# Side-chain swaps in a minibinder against an NYN domain-containing protein

The target was an NYN domain-containing protein from Cyanobacteriota.

Target sequence: MFPKVSVAIYLDWQNVRLNQNQANKLFNLASREGILGIKKAYAYWRKEDLSRQGCLYKNGFDCLDIPLLEKNSADHKLMADIRWQIVNDPSLKTVILVSGDGDFVQLVSEMKLRGIKVIVVAQSNVSQKLRKLADEFYPVHDLCKQVT

Starting minibinder: DLFLIYRVERRFLKIVQTYLNGDDDDDEKEIEEIFETLVSLYKRALGGDDKEDKKFYKKQIKRFIKVFKALAEDDKNAKLVDKIIKRMSKIANN

All structures and binding changes described here were predicted by computation, and none was measured.

1. The first variant, K55→A, ranked about level with the starting design. Position 55 lies in the binder's third helix, and neither lysine nor alanine made steady contact with the target from there. Elsewhere, the binder's Q17 and Q60 lost their hydrogen bonds to the target backbone, at no apparent net cost. The starting design remained the current lead.

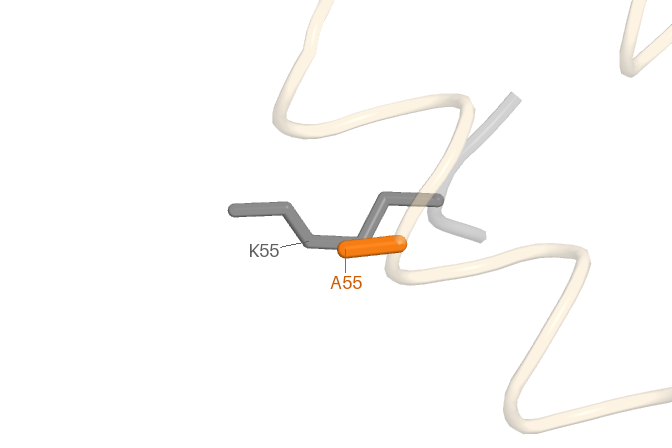
The K55→A site, with the old side chain in gray and the new one in orange; target residues, blue in these close-ups, are too distant to be drawn here. Only one of the repeated predictions is pictured each time, with dashes for its possible hydrogen bonds; the text counts only contacts that most of the models share.

2. Swapping K14→H, in the binder's first helix, was neither favored nor disfavored by the calculation. The lysine had rested against the target's Q106, and the histidine formed a hydrogen bond with that same residue. A glutamine can accommodate either kind of partner, so this may have been an even trade. The swap was not kept.

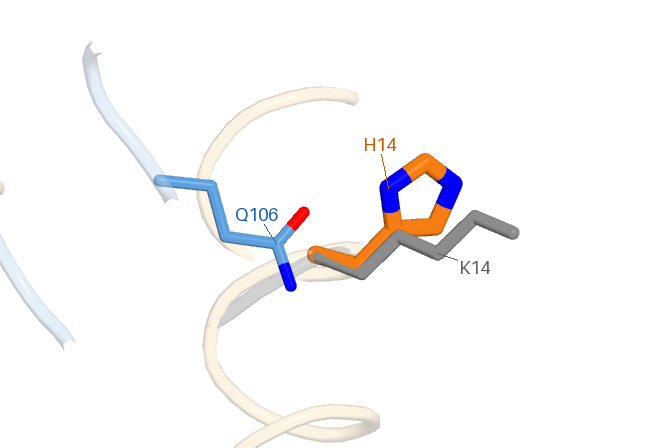
K14→H beside the target's Q106.

3. Q60→E ranked lower than the current lead. From the third helix, the glutamine had made a hydrogen bond to the backbone of the target's L113, whereas the glutamate only grazed that residue. The two side chains are nearly the same shape, but glutamine's amide can donate a hydrogen bond to a backbone carbonyl and a charged glutamate cannot. Since the bond had also vanished in variant 1 without harm, the penalty may owe something to placing a negative charge here as well.

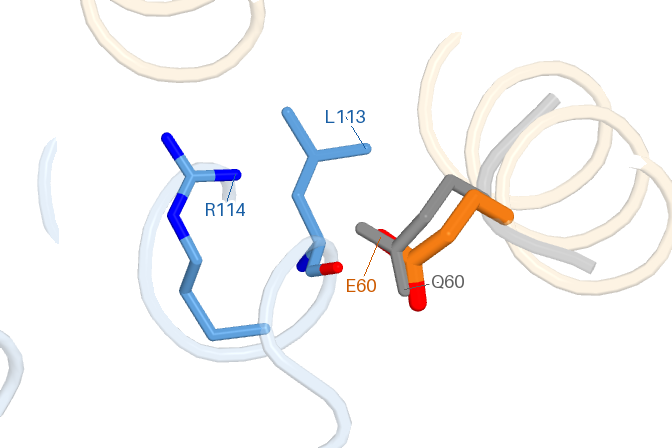
Q60→E with the target's L113 and R114.

4. The calculation favored A72→G, which became the current lead. Neither residue at this third-helix position touched the target steadily, but the contacts nearby shifted. The binder's A70 now met the target's L133, and its K66 came near the like-charged K112 of the target. In the first helix, E9 lost its salt bridge to the target's R114. Glycine allows more backbone freedom and may have let this part of the helix settle differently, though that mix of changes does not clearly explain the gain.

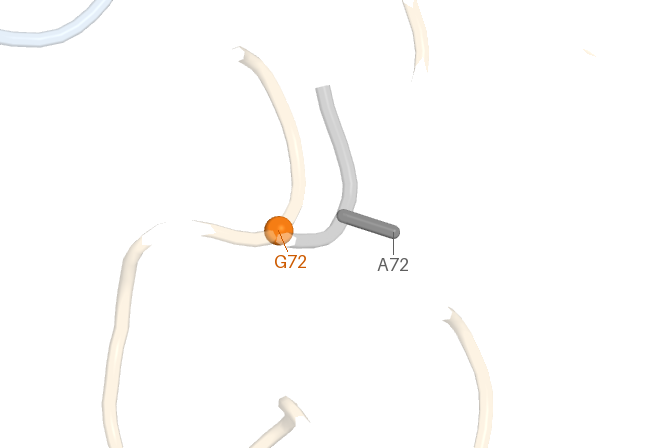
A72→G, with no target residue near enough to be drawn.

5. Next door, L71→F was expected to reduce affinity sharply. The leucine had been involved in a backbone hydrogen bond with the target's K129. With phenylalanine that bond was gone, leaving only a glancing contact with the target's S109, and the binder's Q60 also lost its bond to the target backbone. A backbone bond depends on where the main chain sits, so the rigid ring may have done its damage by displacing the helix.

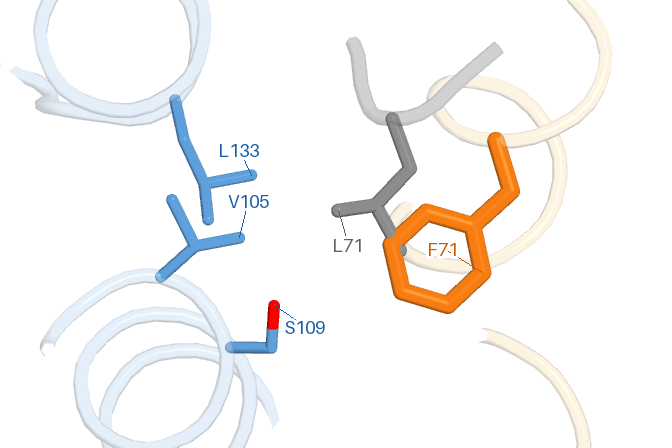
L71→F among the target's V105, S109 and L133.

6. V67→E ranked far below the current lead. The valine, in the third helix, had nestled against the target's S109, K112 and L113. The variant could not be placed on the target with confidence, so its contacts are unknown. A plausible reading is that glutamate brought a charge into a snug, largely nonpolar spot, at a cost that the nearby K112 could not repay.

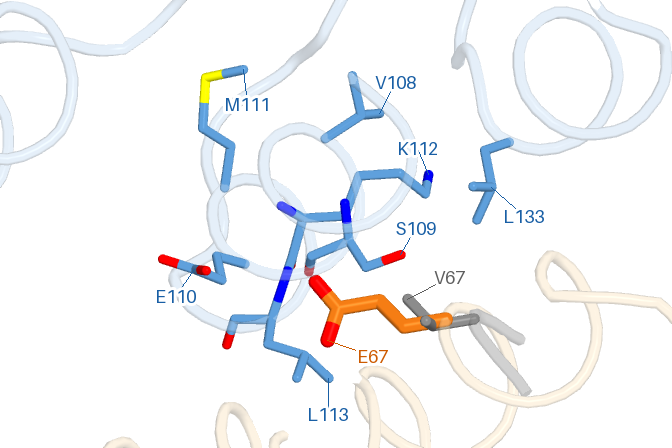
V67→E laid onto the earlier design's pose, with the target's V108 through L113 and L133.

7. L71→I was disfavored by the calculation. Like phenylalanine, isoleucine lost the backbone bond with the target's K129 and merely brushed S109. The binder's A70 and E73 also lost their close packing with the target's L133 and K132. The first helix picked up polar contacts, including hydrogen bonds from Q17 to the target's S109 and from N21 to its K129, but these did not rescue the variant. Isoleucine is as large and as greasy as leucine, which suggests that shape mattered at this position.

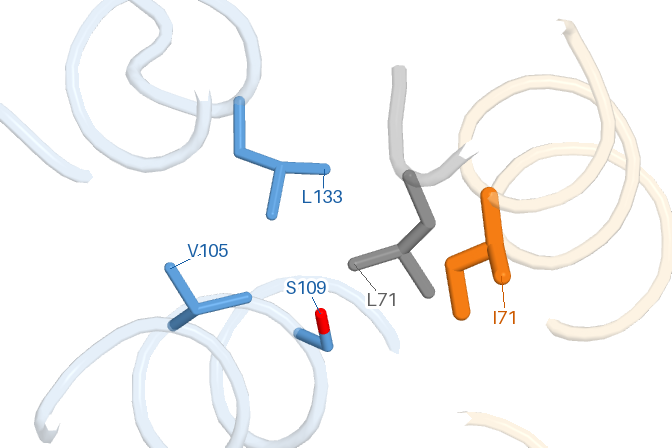
L71→I with the target's V105, S109 and L133.

8. With A70→F, the design ranked lower. The alanine, in the third helix, had touched only the target's L133, while the ring spread across K129, K132 and L133. That wider reach came with the loss of the binder's L71 backbone bond to K129 and of E73's packing against K132, although Y6, E9 and R63 made new contacts with the target's R114. The ring may have been bulky enough to nudge its neighbors out of place.

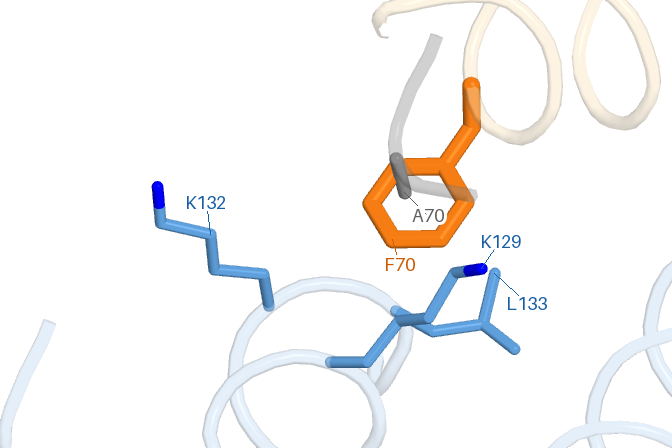
A70→F against the target's K129, K132 and L133.

9. At the same position, A70→V was expected to enhance affinity, and it joined G72 in the current lead. Valine kept the contact with the target's L133 and added one with K132, while the binder's L71 held on to its backbone bond. E73 again stopped packing against K132, and the binder's K66 no longer sat close to the target's positively charged K112. A modest nonpolar side chain seems to suit this patch, filling more space than alanine without the apparent crowding of phenylalanine. Relief of the charge repulsion may also have helped.

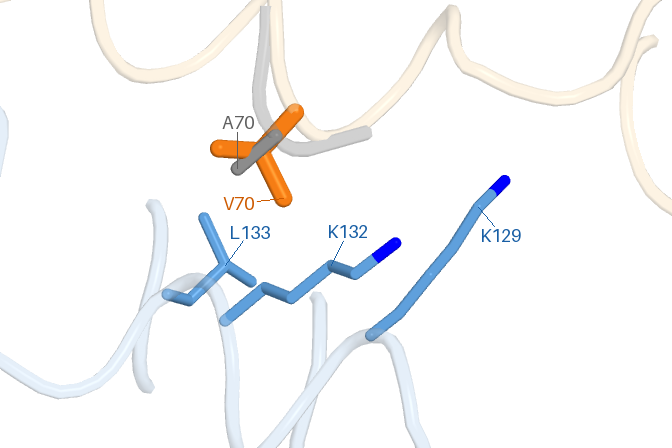
A70→V against the target's K129, K132 and L133.

10. The calculation strongly disfavored L13→Y. From the first helix, the leucine had lain across the target's S109, E110 and L113. Tyrosine instead leaned on Q106 and S109, hydrogen bonding to the serine and leaving L113 behind. The binder's R10 and Q17 lost contacts with the target's Q106, and its R63 came away from L113. The new hydrogen bond, even with some gains elsewhere, was apparently poor compensation for a well-fitted leucine-to-leucine contact.

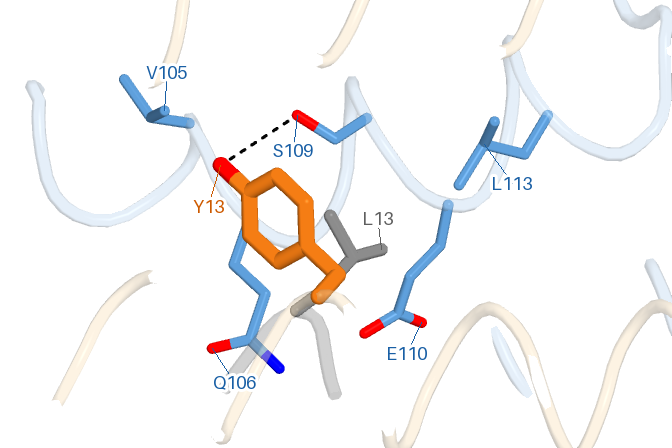
L13→Y with the target's V105, Q106, S109, E110 and L113.

11. K83→P, in the binder's fourth helix, ranked lower than the current lead. Neither side chain had any lasting contact with the target, yet the backbone bond between the binder's L71 and the target's K129 disappeared. Proline lacks the backbone NH that a helix relies on, so it may have disturbed the fold that supports the binding surface.

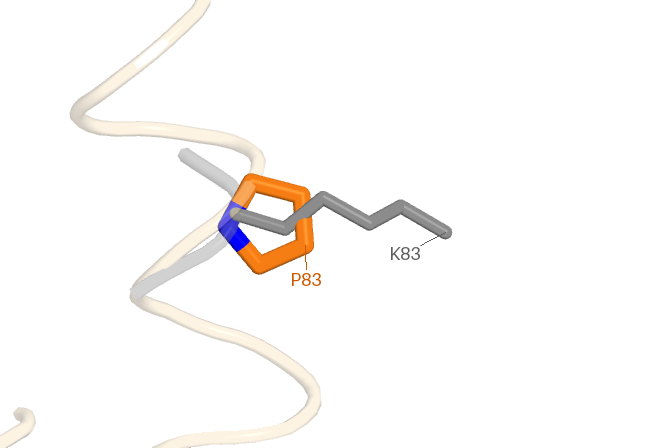
K83→P in the binder, with no target residue close enough to be drawn.

12. R10→V was expected to reduce affinity. This first-helix arginine had formed a salt bridge with the target's E110, lain alongside E110 and R83, and shared a backbone hydrogen bond with Q106. Valine scarcely reached E110, and the binder's K14 and Q17 no longer pressed against Q106. The swap did remove a positive charge from beside the target's R83, but the arginine's reach and its pairing with E110 seem to have been worth more than that repulsion cost.

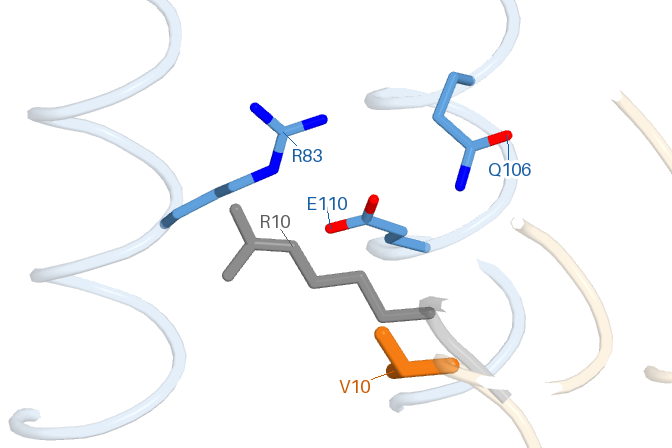
R10→V with the target's R83, Q106 and E110.

13. The R63→W variant ranked much lower. Tryptophan touched the same target residues from the third helix as arginine had, L113 and the loop residue G115. The losses lay elsewhere: the binder's Q60 gave up its bond to the L113 backbone, and its K14 left the target's Q106. These changes hardly account for so large a drop, although a broad, stiff ring may fit the end of the target helix less well than a flexible, charged chain.

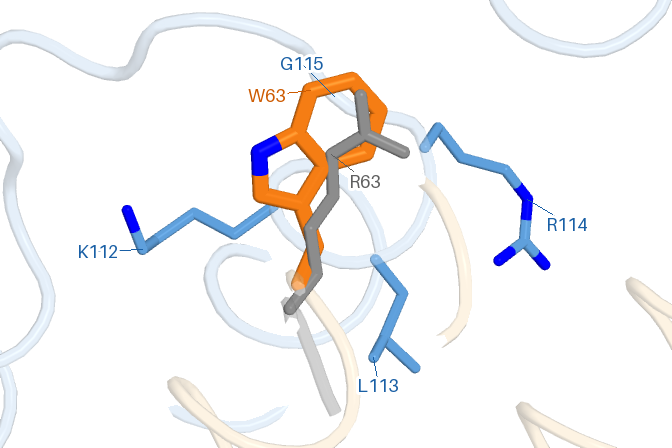
R63→W beside the target's K112, L113, R114 and G115.

14. A large loss of affinity was predicted for L13→R. The arginine hydrogen bonded to the target's Q106 and lay against Q106 and E110, abandoning the leucine's contacts with S109 and L113. Meanwhile the binder's R10 lost its packing against the target's R83 and E110, along with its backbone bond to Q106. The two arginines may have competed for the same polar patch, and position 13 again lost its nonpolar contact with L113.

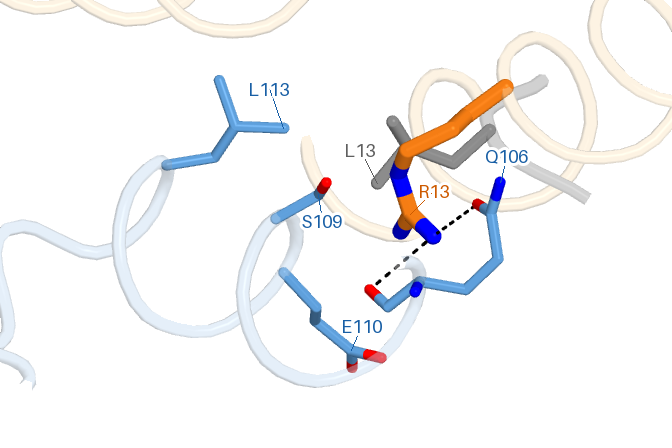
L13→R with the target's Q106, S109, E110 and L113.

15. V67→L was disfavored relative to the current lead. Although larger than valine, leucine kept only the contact with the target's S109 and no longer reached K112 or L113. The binder's L71 lost its backbone bond with K129, while E9, Q17 and N21 gained the same polar contacts as in variant 7. Taken with the glutamate result, this suggests that the site called for a side chain that was both nonpolar and compact.

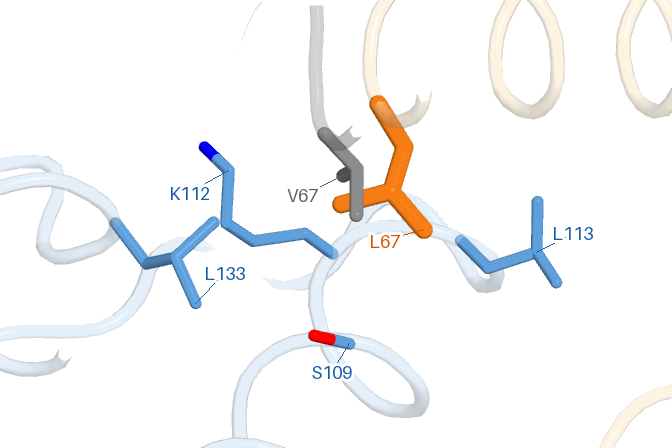
V67→L among the target's S109, K112, L113 and L133.

16. R63→Y ranked lower, though the drop was smaller than with tryptophan. Tyrosine retained the contacts with the target's L113 and G115 and extended to R114. At the target's Q106, the binder's Q17 gained a hydrogen bond while K14 lost touch. The contacts offer no clear cause, but both aromatic swaps removed arginine's charge and flexibility, and either property could matter here.

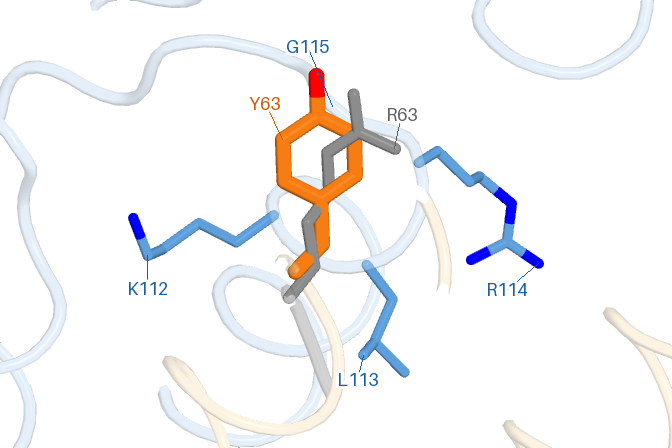
R63→Y beside the target's K112, L113, R114 and G115.

17. L13→F was expected to reduce affinity. Phenylalanine stayed against the target's L113 but lost S109 and E110, and the binder's F64 also parted from L113. The penalty was milder than with tyrosine or arginine, perhaps because some nonpolar contact with L113 survived. Even so, leucine appeared to fit this stretch of the target helix better than any of its replacements.

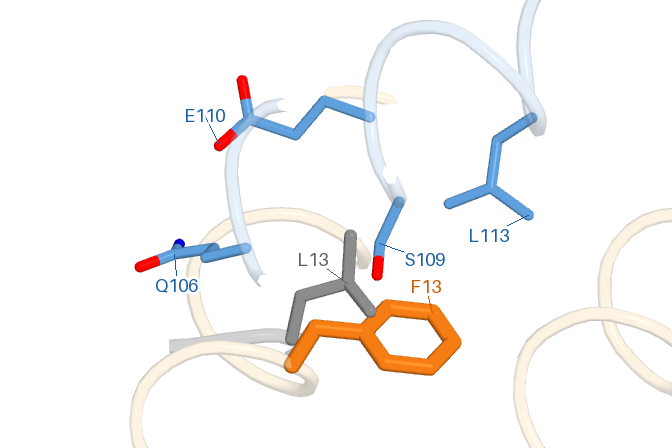
L13→F with the target's Q106, S109, E110 and L113.

The best design overall was variant 9, carrying A72→G + A70→V. It ranked far higher than the starting design, and its interface was predicted with confidence.

Final minibinder: DLFLIYRVERRFLKIVQTYLNGDDDDDEKEIEEIFETLVSLYKRALGGDDKEDKKFYKKQIKRFIKVFKVLGEDDKNAKLVDKIIKRMSKIANN

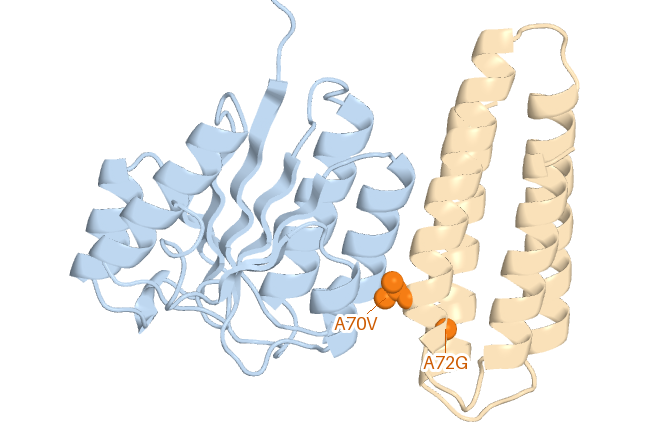
The whole final complex, with the target in pale blue, the binder in pale orange and the side chains that differ from the start as orange spheres.

For this target, the predictions favor a binder whose first and third helices close around the target's L113 and S109 with well-fitted nonpolar side chains: leucine at binder position 13 and a compact valine at 67. The binder's F64 also touches L113, though it was never varied. Toward the target's K129, K132 and L133, they favor valine at 70, leucine at 71 and glycine at 72, with E73 forming a salt bridge to K132.

Around this core, the predictions favor arginine at 10 to pair with the target's E110, glutamine at 60 to bond with the L113 backbone, and arginine at 63 beside L113 and G115. Position 14 accepts lysine or histidine. They disfavor aromatic rings at 13, 63, 70 and 71, charge at 13 or 67, glutamate at 60, and proline at 83 in the fourth helix. Even conservative changes, such as leucine at 67 or isoleucine at 71, are predicted to weaken binding, so a close match in shape appears to count for more than added bulk.